Minibinder recognition of a Pantoea FadR/GntR family regulator

The target was a FadR/GntR family transcriptional regulator from an unclassified Pantoea, possibly a single domain of it.

Target sequence: MAFREAIEPQAARLAALHATQAQRTELSLLFREMIAVCAASKFDLARWLEADSAFHRLIFHSTDNCFYIPFGNLLETIFKCFFTWPSSAQDIFLDEHRKIYEAIMIGDADAAHRASMNLMLNSTQPRL

Starting minibinder: SIREEIKERIRVLALFIEYIKEIEEEMDLSDDERYRLRRDARRVIDKAAEPIFRLVLEEEEEER

Predicted complex (target, then binder):
Amino acid sequence: MAFREAIEPQAARLAALHATQAQRTELSLLFREMIAVCAASKFDLARWLEADSAFHRLIFHSTDNCFYIPFGNLLETIFKCFFTWPSSAQDIFLDEHRKIYEAIMIGDADAAHRASMNLMLNSTQPRL
Amino acid sequence: SIREEIKERIRVLALFIEYIKEIEEEMDLSDDERYRLRRDARRVIDKAAEPIFRLVLEEEEEER
Repeated sequence: MAFREAIEPQAARLAALHATQAQRTELSLLFREMIAVCAASKFDLARWLEADSAFHRLIFHSTDNCFYIPFGNLLETIFKCFFTWPSSAQDIFLDEHRKIYEAIMIGDADAAHRASMNLMLNSTQPRL
Repeated sequence: SIREEIKERIRVLALFIEYIKEIEEEMDLSDDERYRLRRDARRVIDKAAEPIFRLVLEEEEEER
């Protein structure tokens, strides 16, 4: 948790400041995919994992910062391969992802930082 | 300041190393999964360290 608290909110802050229009467009497509997962009659875990992993990796890549980018690549792998993932739409924290997305879209670095921190604290991984 | 940024990045790397250890301790990884995790973590450390070295050089120029 301490590592993710140090780096994920800061990556979101920097993405709000530095994301290109192309990156913001790609983020909007990924968030719309998350909405589609929530709206579907049956929860599609694979579809969600791809959208969620890509969403968070893109935030690291949107920092335009060579220190942050390598962590985004490994965190994507760790999340896909090693963590327990949700079984239903209620467990994906869509509103929390929306707040990160909206803050990045309007360039509000402080809001992006807070929203990323809130997602981590609310999604609760007791030891990781 | 450049000095404070260097300190923060070093701190983040130390936290990253502890995080990888926590994954190995908490997860039931196969030998192959452990090898791949360590390999990939080393690559991240190497890539993240390069921008730290650049900041160190900049700080040394400022202190002269």

All structures and binding outcomes described here were predicted by computation, and none was measured.

1. Relative to the starting design, changing binder Tyr19 to Ala and Glu33 to Ala was predicted to weaken binding. Tyr19, in the first helix, had lain against target Phe3, Arg4 and Leu128, whereas alanine reached only Met1. Position 33, in the second helix, lost its hold on target Phe82. Either truncation could have been responsible, and neither was kept.

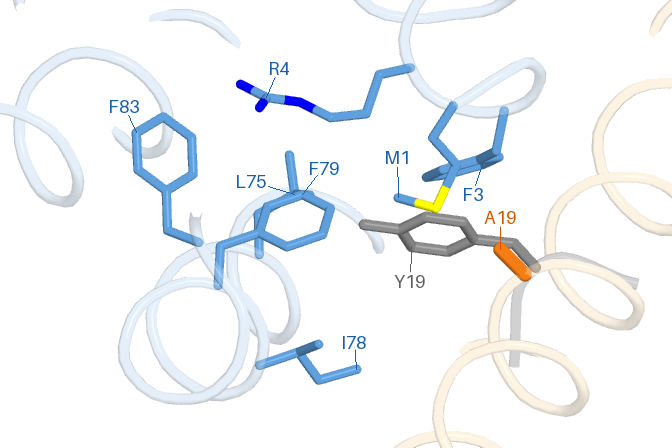
Tyr19 to Ala near target Met1, Phe3 and Arg4, with the old side chain gray, the new one orange and target residues blue. Each close-up shows one of several predicted models, with close polar atoms joined by dashes; the description keeps to bonds found in a majority of the models.

2. Predicted binding by the variant with Glu22 to Asp and Met27 to Leu surpassed that of the running best. Binder position 22 only grazed the target with either side chain. In the binder's loop, Leu27 retained methionine's contacts with target Phe82 and Phe83. The less flexible leucine may have suited these rings, but the changes were not tested separately. Both were carried forward.

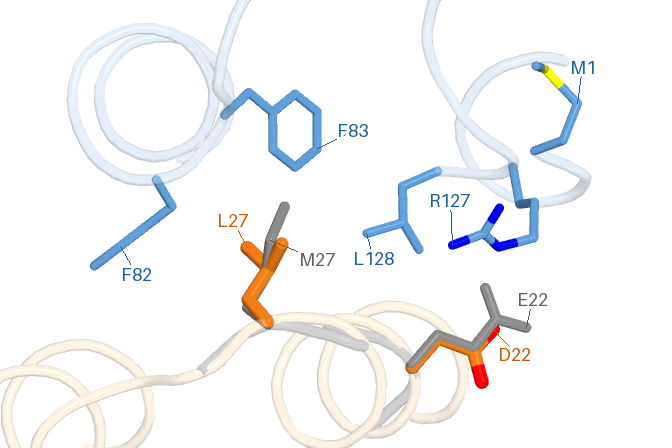
Met27 to Leu and Glu22 to Asp, with target Met1, Phe82, Phe83 and Leu128.

3. The Ala41 to Leu variant showed sharply reduced binding in the prediction and was dropped. Both residues, in the binder's second helix, merely brushed target Leu74, so the contacts did not explain the loss. There may have been too little room for a larger side chain.

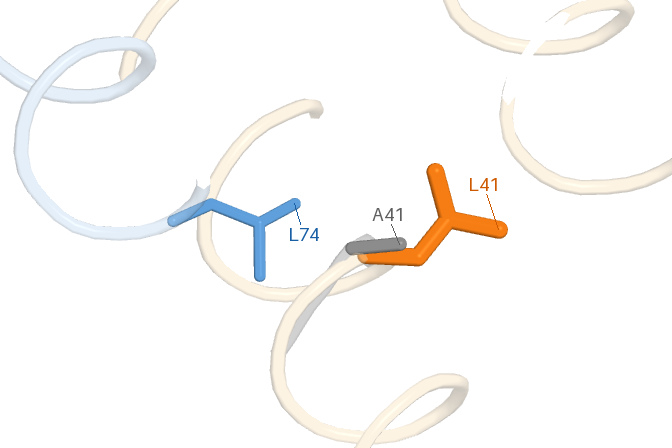
Ala41 to Leu beside target Leu74.

4. In the Arg9 to Asp variant, modelled recognition of the target was poorer. This residue in the binder's first helix touched target Phe67 before and after. Shortening the side chain and reversing its charge thus left no lost contact to account for the result, and Arg9 stayed.

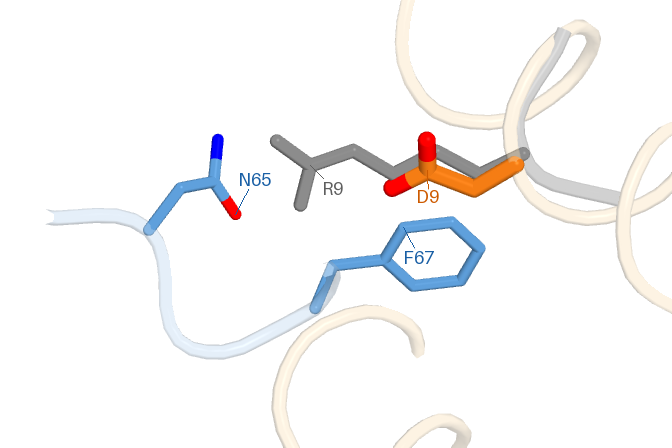
Arg9 to Asp near target Asn65 and Phe67.

5. For the variant with Leu27 to Phe and Glu33 to Gln, expected binding was on par with the running best's. Phe27 met target Phe82 and Phe83 as leucine had, while Gln33 made only glancing contact with Phe82. The loop apparently accepted an aromatic ring, but the pair offered no advantage and was not adopted.

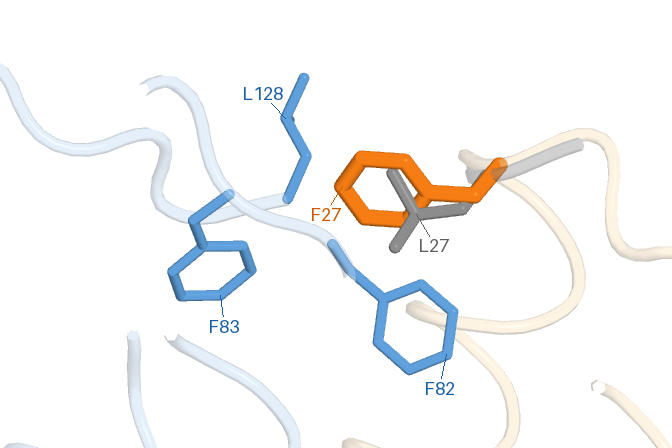
Leu27 to Phe with target Phe82, Phe83 and Leu128.

6. With Ile52 to Arg, predicted binding weakened. In the binder's second helix, isoleucine had rested against target Phe67, but arginine found no stable partner. Binder Leu13 also lost target Phe71, and binder Pro51 lost Phe67. A long, charged side chain seemed to loosen this hydrophobic cluster, and Ile52 was retained.

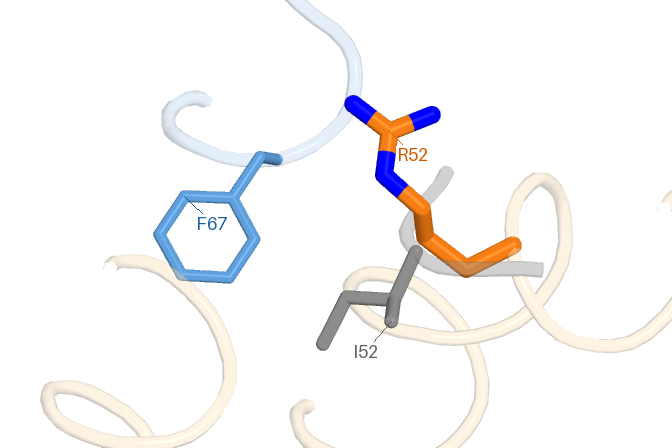
Ile52 to Arg beside target Phe67.

7. Relative to the running best, the Pro51 to Ala variant was predicted to bind better. Both residues touched Cys66 and Phe67 in a target loop. Proline lacks the amide hydrogen needed for a helical hydrogen bond, so alanine may have steadied the binder's second helix while presenting a similarly small, nonpolar surface. Ala51 joined the running best.

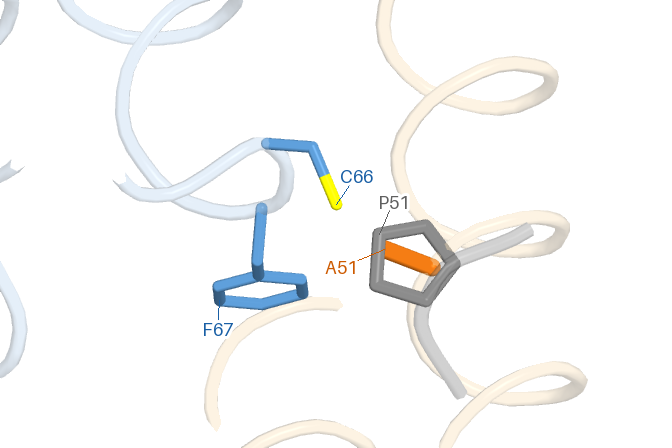
Pro51 to Ala with target Cys66 and Phe67.

8. Predicted binding by the variant with Tyr19 to Arg and Glu33 to Arg trailed far behind that of the running best. Tyr19 had contacted target Phe3, Arg4, Leu75 and Leu128, and Glu33 had contacted Phe82, but the variant could not be placed reliably on the target. A positive charge in a largely nonpolar site beside target Arg4 was a plausible liability, although Arg33 may have contributed. Both changes were discarded.

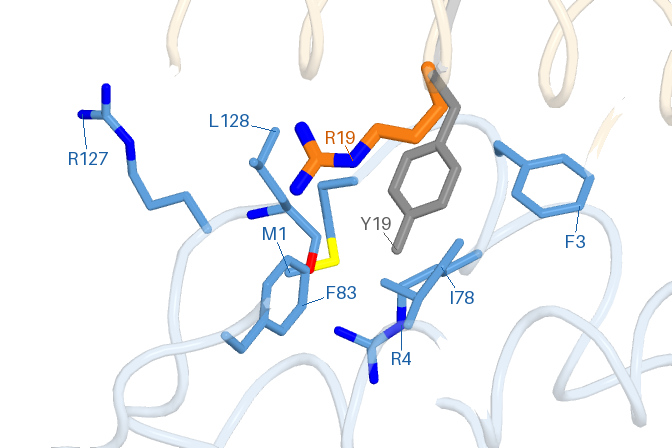
Tyr19 to Arg, overlaid on the earlier design's pose, near target Phe3, Arg4 and Leu128.

9. The variant with Arg9 to Lys and Ala41 to Ser showed essentially unchanged binding in the model. Lys9 preserved the positive charge and the contact with target Phe67, and Ser41 skimmed target Leu74 as alanine had. These conservative changes appeared to be tolerated together, but were not carried forward.

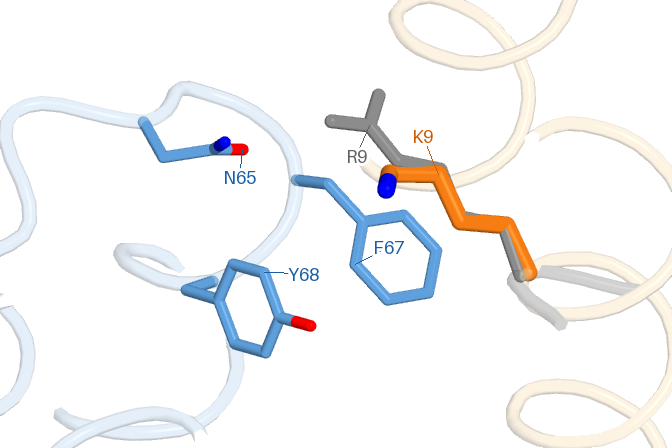
Arg9 to Lys near target Asn65, Phe67 and Tyr68.

10. In the variant with Glu5 to Asn and Ala48 to Glu, predicted recognition was much poorer, and no dependable binding geometry emerged. Binder Glu5 had scarcely reached target Tyr68, whereas Ala48 had nestled against target Phe67 and Phe71. Forcing a larger, charged group against those rings was the likelier cause, though it was not isolated. The pair was rejected.

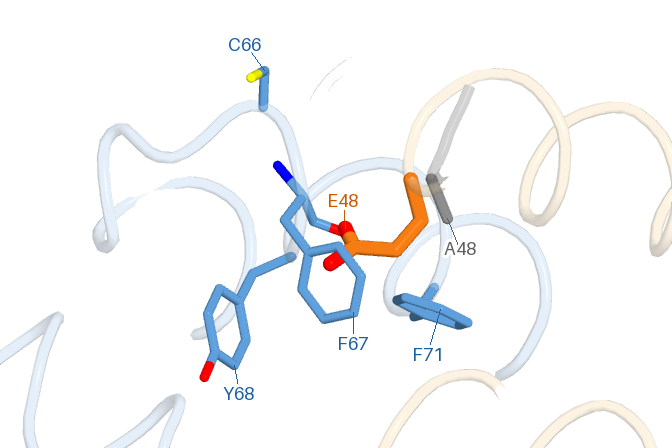
Ala48 to Glu, overlaid on the earlier design's pose, near target Phe67 and Phe71.

11. For the variant with Glu33 to Leu and Ala41 to Ser, expected binding matched the running best's. Position 33 exchanged target Phe82 for Lys80, and position 41 remained marginal to Leu74. Binder Tyr19 shifted from Leu75 to Ile78, and binder Ile23 gained Cys81 and Phe82, while binder Leu29 and Leu37 lost Phe82 and Ile78, respectively. The gains and losses seemed to cancel, and the running best stood.

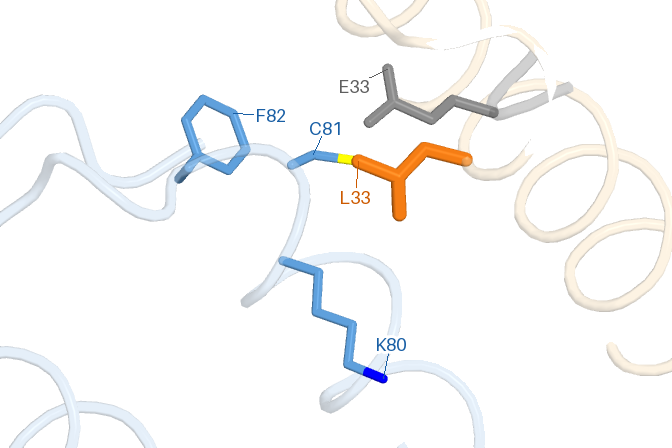
Glu33 to Leu with target Lys80, Cys81 and Phe82.

12. With Leu15 to Tyr and Leu29 to Ala, modelled binding weakened greatly. In the first helix, Tyr15 kept target Ala2 and Phe3 and added Ala6, while in the loop, Ala29 gave up target Phe82. Crowding by the tyrosine, loss of the leucine's hydrophobic contact, or both could have been the cause. Neither change was kept.

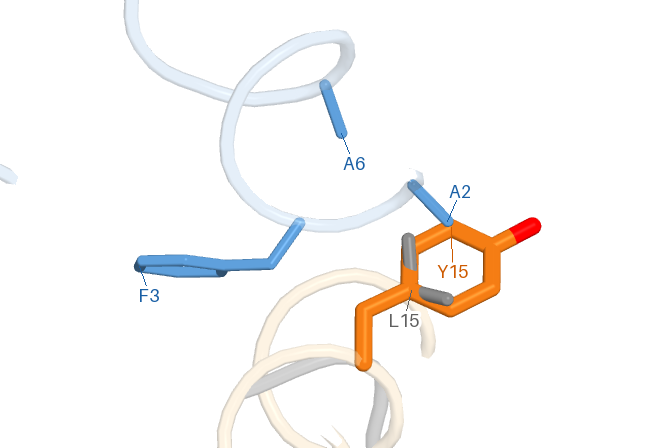
Leu15 to Tyr with target Ala2, Phe3 and Ala6.

13. Relative to the running best, Arg9 to Asp together with Val12 to Ile was predicted to strengthen binding. Asp9 still touched target Phe67, and Ile12, like valine, lay against target Phe3, Ile7 and Phe67. Because Asp9 alone had been unfavorable in design 4, isoleucine's extra carbon may have helped by filling this hydrophobic site. However, Ile12 was never tested alone, and the background now included Ala51. Both changes were carried forward.

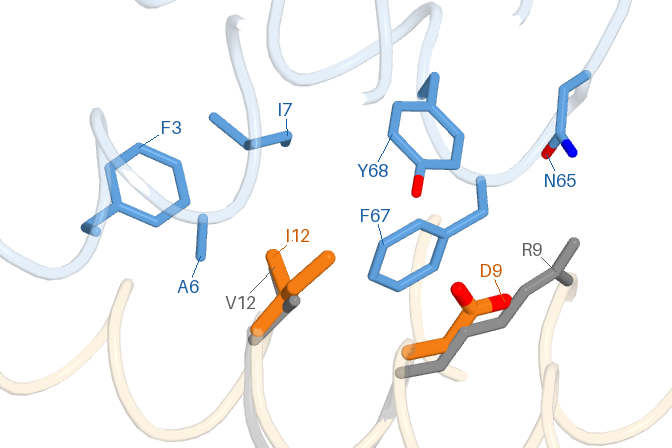
Val12 to Ile and Arg9 to Asp, with target Phe3, Ile7, Asn65 and Phe67.

14. Predicted binding by the Phe16 to Met variant fell far short of that of the running best. From the binder's first helix, Phe16 had bridged target Phe3, Phe71 and Leu74. With methionine, no trustworthy complex was obtained, suggesting that a flexible chain could not replace a broad, rigid ring among these aromatic neighbors. Phe16 stayed.

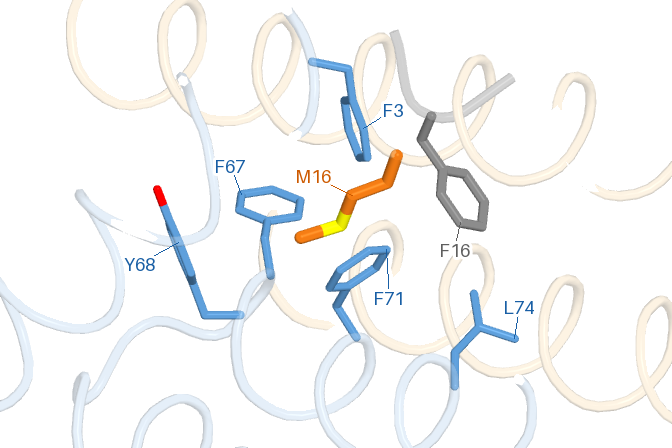
Phe16 to Met near target Phe3, Phe71 and Leu74.

15. The variant with Ile12 to Met and Phe16 to Leu showed greatly reduced binding in the prediction. Met12 kept target Ile7 and Phe67 but traded Phe3 for Ala6 and Tyr68. Leu16 retained phenylalanine's partners, while binder Tyr19 lost target Leu75. The result was consistent with a need for the ring at position 16, although Met12 may have shared the blame. Both were dropped.

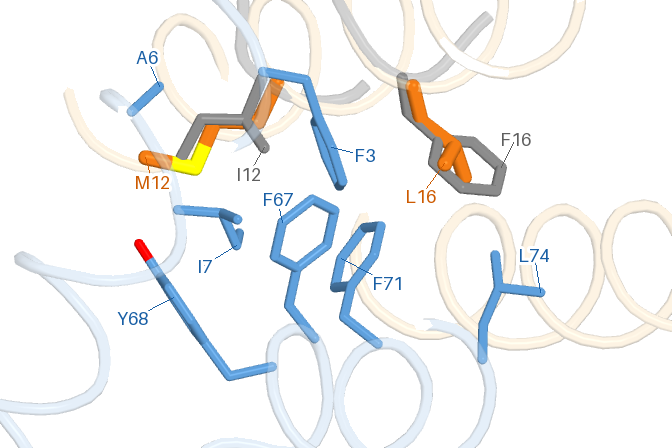
Ile12 to Met and Phe16 to Leu, with target Phe3, Ile7, Phe67, Phe71 and Leu74.

16. In the Ala41 to Tyr variant, computed recognition was far poorer. Alanine had only grazed target Leu74, yet tyrosine left the binder without a well-defined placement. Since leucine had also been costly and serine tolerated, size was the probable constraint. Ala41 was retained.

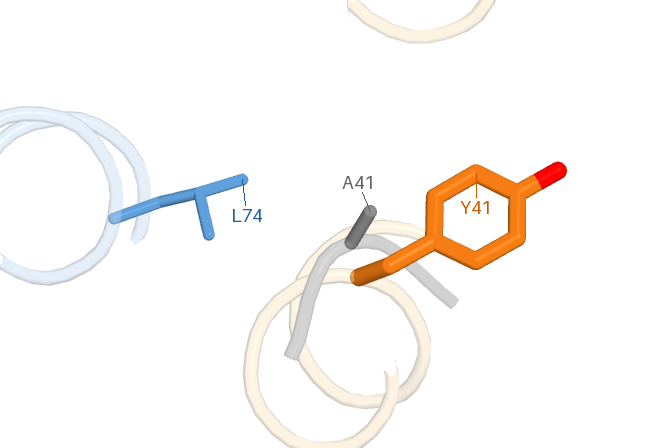
Ala41 to Tyr beside target Leu74.

Design 13 was the best overall, carrying Arg9 to Asp, Val12 to Ile, Glu22 to Asp, Met27 to Leu and Pro51 to Ala. It was predicted to bind far better than the starting design, through a confidently modelled interface.

Final minibinder: SIREEIKEDIRILALFIEYIKDIEEELDLSDDERYRLRRDARRVIDKAAEAIFRLVLEEEEEER

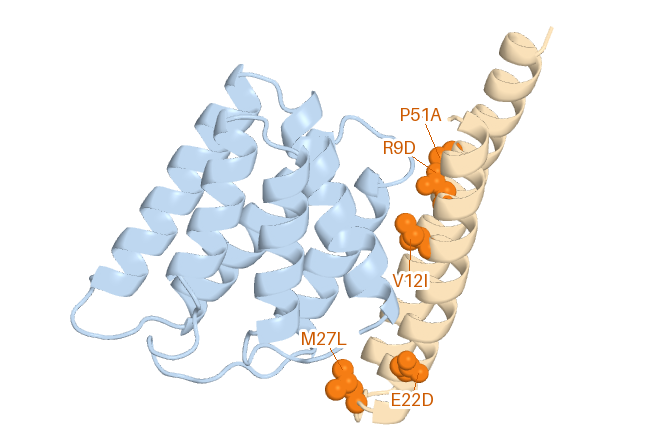
The final complex, with the target pale blue, the binder pale orange and side chains that differ from the start as orange spheres.

The predictions favored a largely hydrophobic binder face matched to the target's phenylalanines. In the first helix, they favored aromatic Phe16 against target Phe3, Phe71 and Leu74, flanked by aliphatic Ile12 and Leu15. Tyr19 covered target Phe3, Arg4 and Leu75 and formed a hydrogen bond to the backbone of Leu128, while binder Glu5 formed another to target Asn65. In the loop, sizeable nonpolar residues at 27 and 29 covered target Phe82, with 27 also reaching Phe83. In the second helix, Leu37 met target Ile78 and Phe82, Val44 met Pro70, Phe71 and Leu74, and small Ala48 and Ala51 joined Ile52 around Phe67. Binder positions 9 and 33 appeared more permissive.

The predictions disfavored bulk at binder position 41, loss of the ring at 16, proline at 51 and arginine at 52. On the less certain evidence of paired changes, they also argued against replacing Tyr19 with alanine or arginine, placing a charge at 48, and enlarging Leu15 while truncating Leu29.